A tryptophan on a beta strand, flanked by other hydrophobic residues and by charged and polar neighbours, marked the site where a nanobody was modelled against a glutaredoxin-like protein from Kickxellomycotina. All structures and all gains or losses in binding were computed, and none was checked by experiment.

Target sequence: MSQKKLLLTIFTHAECQLCRNAKAKLAIVQEKVPFDIQEVDIKSPENKKWFDEYRYDVPVVHANEKFLLWHQVDIESTIKKLQDILKS

Starting nanobody sequence: EVQLVESGGGLVQPGGSLRLSCAASGRGFSRYDAAWYRQAPGKGRELVAGIEDTGVTDYADSVKGRFTISRDNAKNTLYLQMNSLRPEDTAVYYCAAVLPYSPDDEDEERSGKKYWGQGTLVTVSS

Computed backbone of the complex, before any changes:
Amino acid sequence: MSQKKLLLTIFTHAECQLCRNAKAKLAIVQEKVPFDIQEVDIKSPENKKWFDEYRYDVPVVHANEKFLLWHQVDIESTIKKLQDILKS
Amino acid sequence: EVQLVESGGGLVQPGGSLRLSCAASGRGFSRYDAAWYRQAPGKGRELVAGIEDTGVTDYADSVKGRFTISRDNAKNTLYLQMNSLRPEDTAVYYCAAVLPYSPDDEDEERSGKKYWGQGTLVTVSS
């Protein structure tokens, strides 16, 4: 059976309280919508591209490498957005 | 593509109020997530308030209870109502917008691009 997969990427840095809040919310979202998640530390030297792009915006979340949201995770709206992606 | 122009900045005394506007040109502003940022002299740019295309809002702790973000999709305009202003609110305020990905949106190339206005100066001083 072929199923769509969801990989979420959350862009963060260590000093970002909003990023910690967003990760906690994504764990709750994950109870309703299956996805894998990876974290990108935008302050790591190898991630200069993402630092230049997102340094004012973290947390930022991509779904399957496409921009999904910034600043916070609202549980209900995020569930709906991810469900729409899986059904498309 | 979207162009953003802020207005409404100025000089105000502590305790006063201002309302900032951000006029968006281009199609489909109602589908964008939008936000106000600010940058004080000698400091980094920081988030002030955001509003998703769904209407979900978010505020920096330093402005909660004093500032209100809103939007009028019919006029393609984003607002920031600033009350109880303090000297530390002095900054250049920037409007920003980004189109979140949607599988129903045929213009995938625009998804994730961030647009900035040129900024409007707010000075809070007696």

The tryptophan, target W70, lay against binder D33, A35, V98 and K114. Each candidate was made from the parent sequence, meaning the best design up to that point, and all changed positions belong to the binder.

The first candidate combined D to V at position 33, E to V at position 52 and P to N at position 103. Predicted affinity was much lower. No reliable complex was obtained, so the cause was uncertain, although E52 had formed a salt bridge with target K81 and P103 had rested on target D84, I85 and S88. The parent sequence was kept.

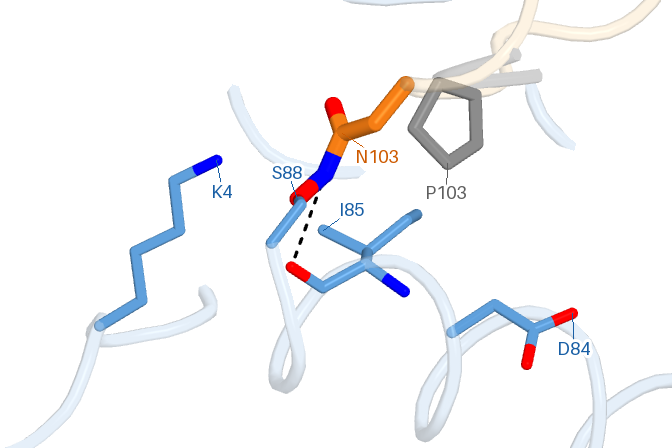
P to N at position 103, with the old side chain gray, the new one orange and target K4, D84, I85 and S88 blue. In every panel, a dashed line is a polar contact in that particular model; the description keeps to bonds found in a majority of the models.

Changing D to F at position 33, in CDR1, was predicted to improve binding. Aspartate had met only target W70, whereas phenylalanine also reached F67 and L69. A nonpolar side chain probably suited this hydrophobic strand better than a carboxylate. Nearby, the salt bridge to target K81 passed from binder E52 to D53. This candidate became the parent sequence.

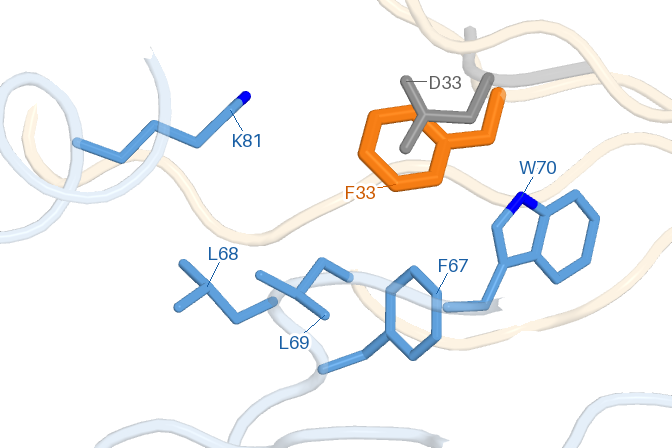
D to F at position 33, beside target F67, L69 and W70.

V to Y at position 56, in CDR2, was predicted to be strongly deleterious. Tyrosine preserved valine's contact with target D74 and added a hydrogen bond to it, so the contacts did not explain the result. Valine was retained.

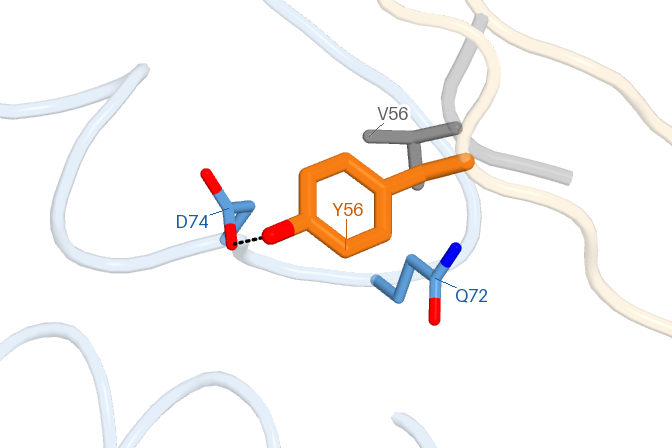
V to Y at position 56, near target Q72 and D74.

F to Y at position 33, Y to T at position 101 and P to A at position 103 were together predicted to impair binding severely, and were discarded. The candidate could not be placed with confidence. In the parent sequence, Y101 had lain against target K66 and I85, with P103 also on I85, so shrinking both may have undermined CDR3.

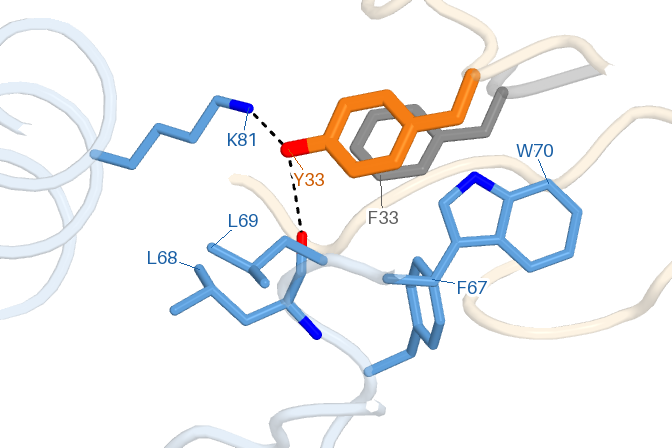
F to Y at position 33, with target F67, L69 and W70.

With A to I at position 34, A to M at position 35 and P to Y at position 100, predicted affinity was far lower. A35 had sat against target W70 and P100 against target F67. Larger residues may have crowded the strand, but there was no dependable model to show it. None was carried forward.

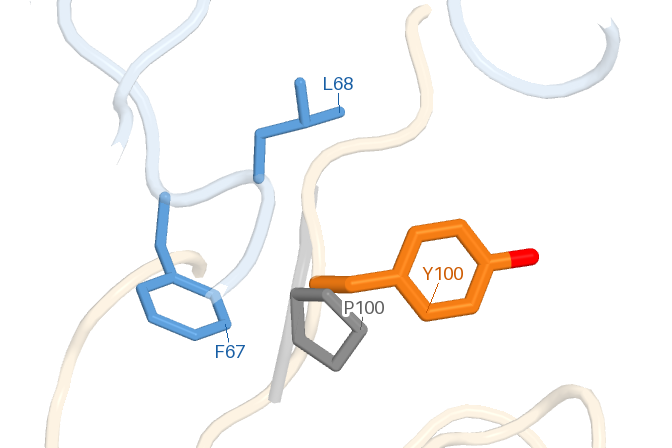
P to Y at position 100, near target F67 and L68.

The next candidate carried V to L at position 56, L to Y at position 99 and P to I at position 100. It was predicted to be highly deleterious and was dropped. V56 had contacted target D74 and P100 target F67, which L99 only grazed. The new binding geometry was uncertain, and no single change could be blamed.

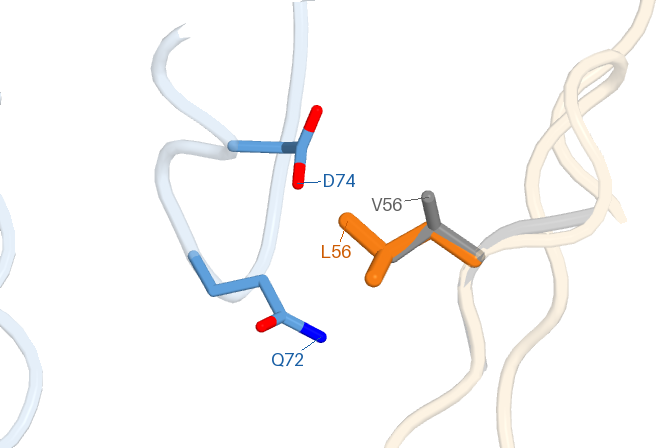
V to L at position 56, overlaid on the parent's pose near target Q72 and D74.

F to D at position 33, D to Y at position 58 and R to N at position 110 were jointly predicted to improve binding greatly. Y58 kept the aspartate's hydrogen bond and packing with target H71 and extended onto Q72, while binder Y37 also engaged H71. D33 gave up target F67 and L69, and position 110 had no lasting contact before or after. The broad tyrosine ring was thus the likeliest contributor, though it was not tested alone. All three changes entered the parent sequence.

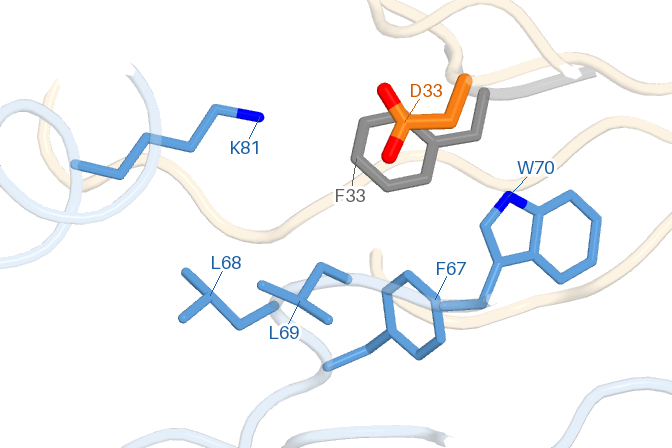
F to D at position 33, facing target F67, L69 and W70.

Y to F at position 58, E to H at position 108 and G to N at position 112 gave much lower predicted affinity. F58 still covered target H71 and Q72 but lost the hydrogen bond, and H108 gave up the salt bridge to target K66. New hydrogen bonds from N112 to the target backbone at E65 and F67 apparently did not compensate. The parent sequence stood.

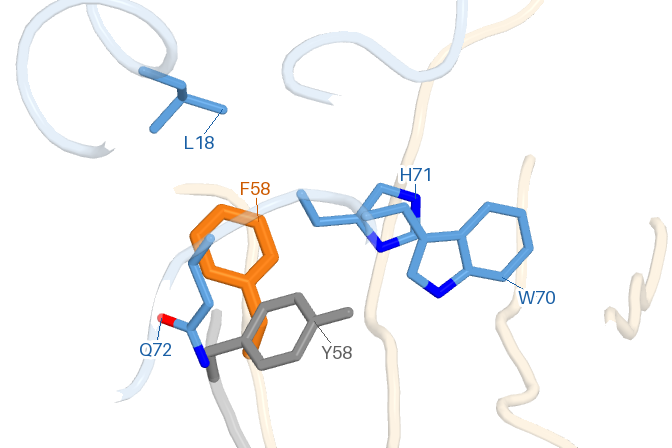
Y to F at position 58, among target L18, W70, H71 and Q72.

The combination of D to L at position 33, D to N at position 105 and S to V at position 111 was predicted to be beneficial. Leucine reached beyond target W70 to F67 and L69, while positions 105 and 111 still made little or no contact. The resemblance to the isolated phenylalanine change suggested that covering the hydrophobic strand was responsible. This became the new parent sequence.

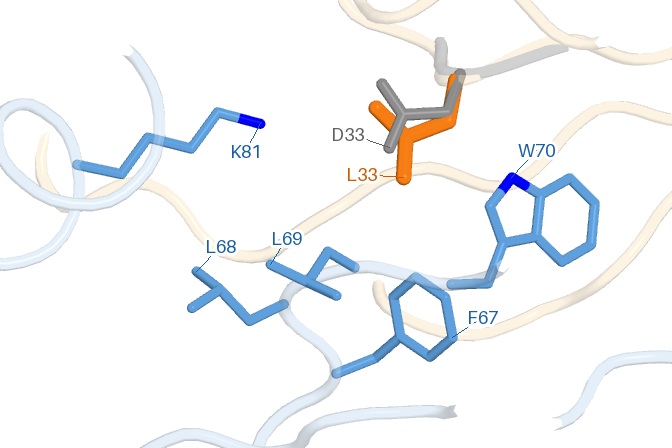
D to L at position 33, beside target F67, L69 and W70.

E to M at position 52 was predicted to be neutral. Glutamate had hydrogen-bonded to target Q72 and S77 but lay near the negative charge of D74. Methionine instead rested against Q72 and D74, so relief of repulsion may have offset the lost bonds. The change was not adopted.

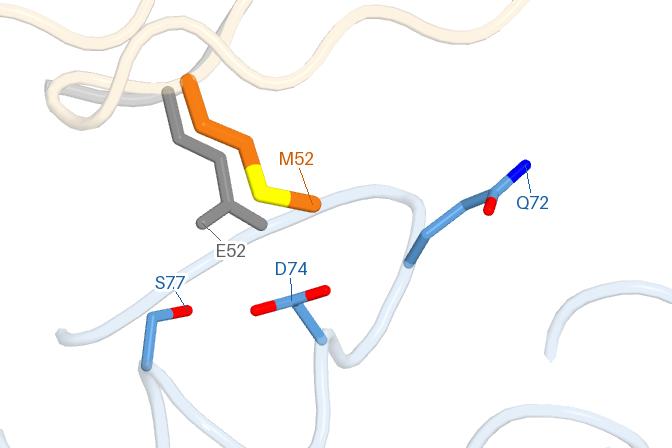
E to M at position 52, with target Q72, D74 and S77.

L to M at position 33, P to M at position 100 and V to D at position 111 were predicted to impair binding greatly. M33 no longer reached target L69, M100 lost proline's contact with target L68, and D111 brought a negative charge near target E65. Poorer coverage of the strand was a plausible cause, and the candidate was set aside.

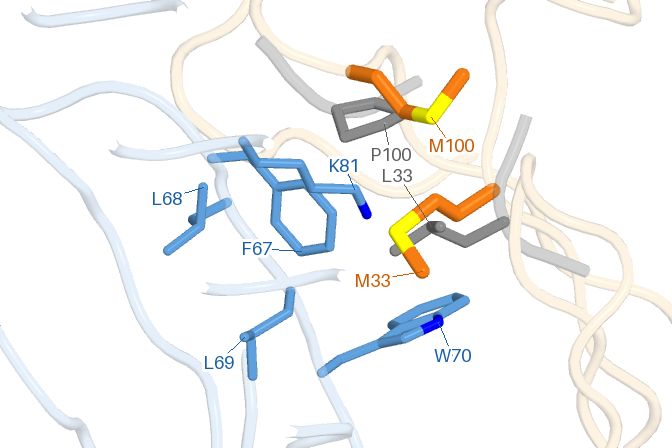
L to M at position 33 and P to M at position 100, along target F67, L68, L69 and W70.

For Y to T at position 58, A to I at position 97 and G to H at position 112, predicted affinity was far lower. Threonine kept target Q72 but lost H71, which may have outweighed the new contact between H112 and target F67. Position 97 remained at the margin of target W70. The parent sequence was unchanged.

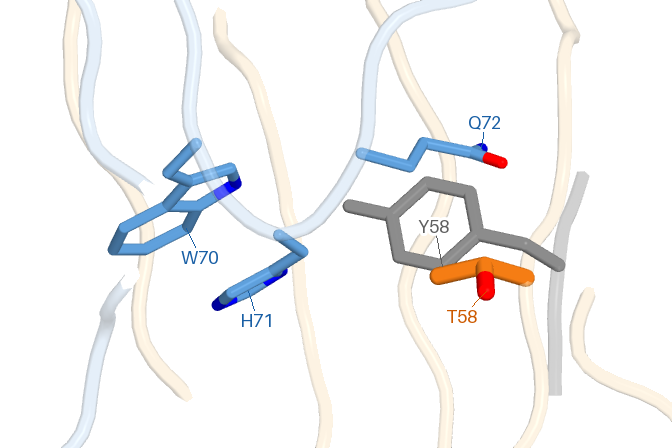
Y to T at position 58, near target W70, H71 and Q72.

E to D at position 52, T to Y at position 54 and V to I at position 56 left predicted affinity about the same. The shorter D52 lost the hydrogen bonds to target Q72 and S77, while Y54 spread from S77 along the helix to K80 and K81, perhaps in compensation. I56 met target D74 as valine had. None was retained.

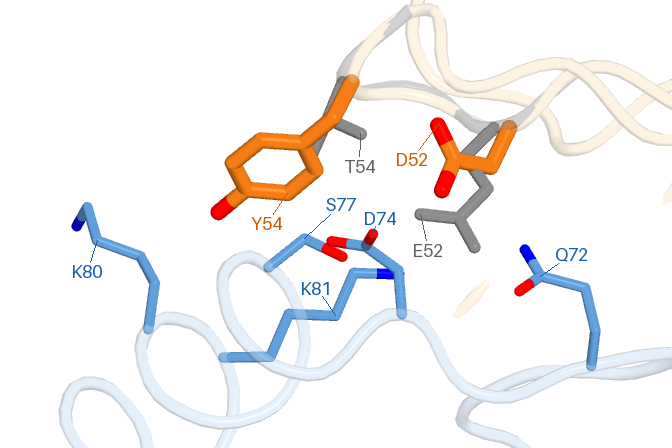
T to Y at position 54 and E to D at position 52, with target Q72, S77, K80 and K81.

A candidate with L to S at position 33, T to V at position 54 and V to I at position 56 was predicted to be neutral and was not adopted. Serine touched only target W70, V54 largely lost target S77, and I56 stayed on target D74. The contacts did not explain this tolerance, which indicated that a large hydrophobic residue at position 33 was not essential.

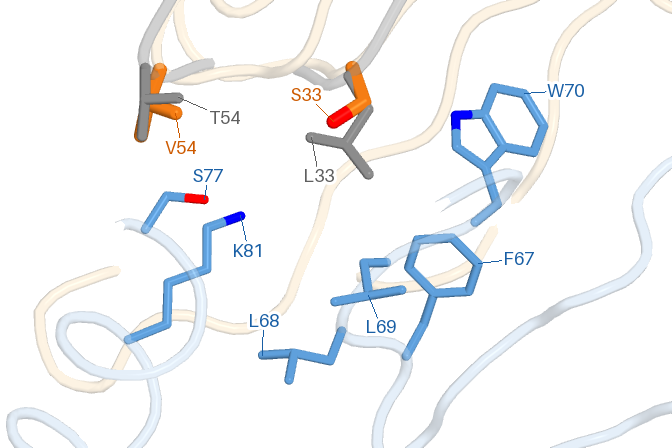
L to S at position 33 and T to V at position 54, with target F67, L69, W70 and S77.

V to H at position 56, Y to L at position 58 and K to L at position 114 were predicted to impair binding. H56 gained a hydrogen bond to target D74, but L58 could not form one with target H71. L114 stayed against target W70 while losing lysine's salt bridge to D57 and hydrogen bond to the E53 backbone. Packing alone seemed a poor substitute for these polar links, and the parent sequence was kept.

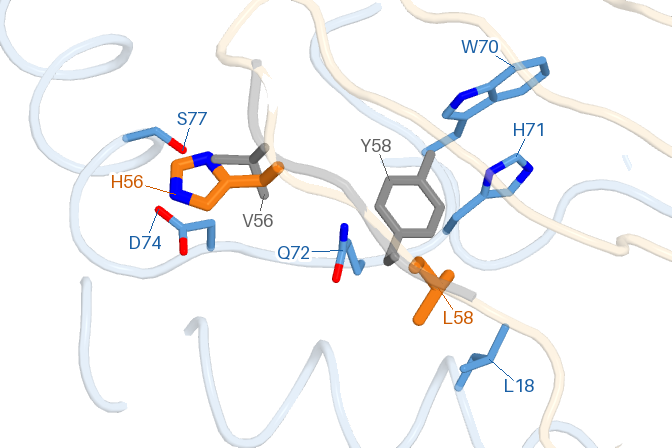
Y to L at position 58 and V to H at position 56, near target L18, H71, Q72 and D74.

Combining L to Y at position 33, Y to P at position 58 and P to F at position 103 made predicted affinity much lower. Y33 covered the same strand residues as leucine, whereas P58 lost target H71 and F103 lost target I85. Those losses were the likelier causes, and the candidate was rejected.

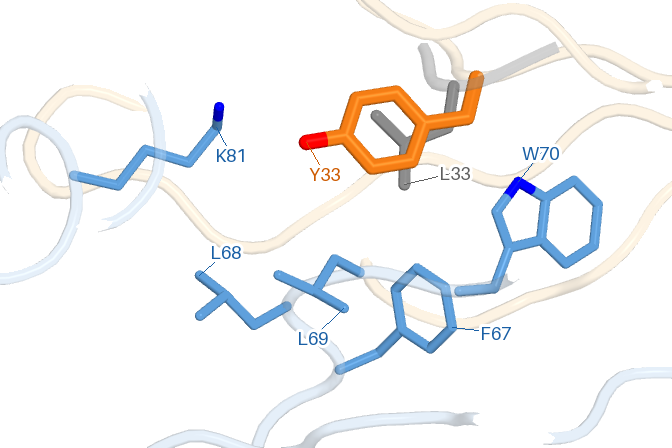
L to Y at position 33, beside target F67, L69 and W70.

Y to A at position 58, Y to H at position 101 and G to S at position 112 were predicted to be strongly deleterious. The nanobody shifted on the target. H101 kept its backbone hydrogen bond with target F67, but its side chain left K66 and I85 for W50 and H62. A58 lacked the hydrogen bond to target H71, and S112 made no stable contact. The two tyrosines, which may have helped to fix the orientation, stayed in the parent sequence.

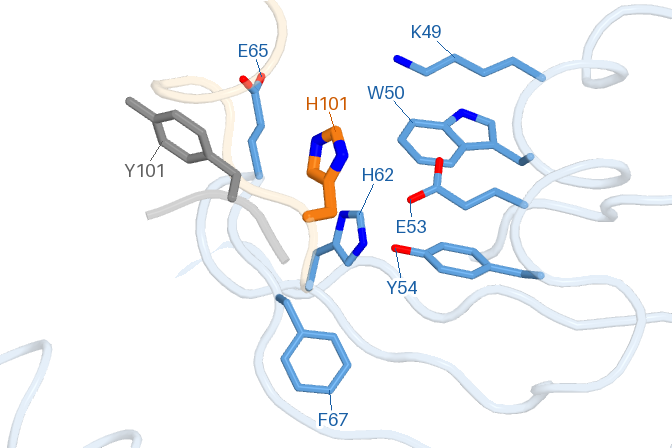
Y to H at position 101, with the old binder overlaid on the new pose near target W50, H62 and F67.

With Y to T at position 58, Y to W at position 101 and E to Y at position 108, predicted affinity was lower, and the parent sequence stood. W101 reproduced tyrosine's contacts with target K66, F67 and I85. The decline more probably arose because T58 lost target H71 and Y108 lost the salt bridge to target K66.

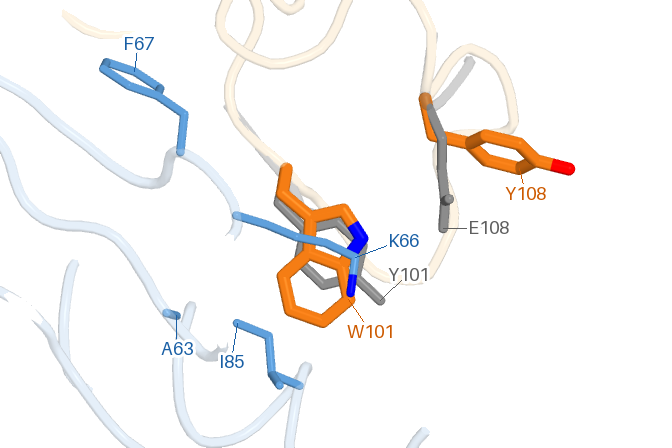
Y to W at position 101 and E to Y at position 108, with target K66, F67 and I85.

The best design overall differed from the start by L33, Y58, N105, N110 and V111. Its predicted affinity was much higher, and its interface was modelled with confidence.

Final nanobody sequence: EVQLVESGGGLVQPGGSLRLSCAASGRGFSRYLAAWYRQAPGKGRELVAGIEDTGVTYYADSVKGRFTISRDNAKNTLYLQMNSLRPEDTAVYYCAAVLPYSPDNEDEENVGKKYWGQGTLVTVSS

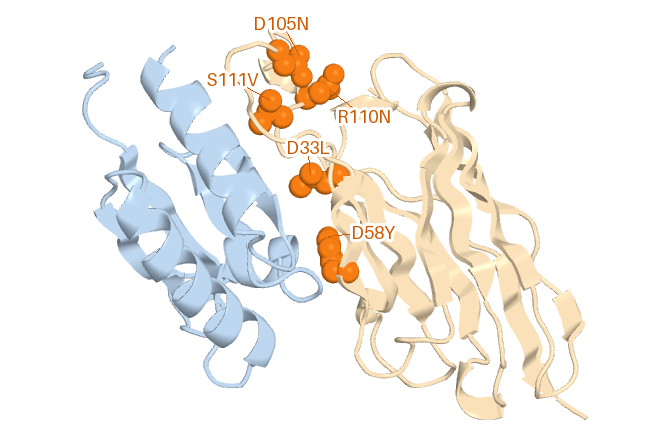
The final complex, with the target pale blue, the binder pale orange and side chains that differ from the start as orange spheres.

The predictions favored hydrophobic cover for the target's strand, surrounded by matched polar contacts. Leucine or phenylalanine at binder position 33 suited target F67, L69 and W70, although serine was tolerated in one combination. At position 58 they favored tyrosine, which both packed against and hydrogen-bonded to target H71. Every candidate that replaced it fared worse, though always alongside other changes. Positions 52 and 54 were more permissive.

In CDR3, the predictions favored keeping a large aromatic residue at position 101, prolines at 100 and 103, and the charges of E108 and K114 opposite target K66 and D57, all inferred from combined changes. They argued against tyrosine at position 56, where valine or isoleucine sufficed, and against trading the polar links to target H71, K66 and D57 for packing alone.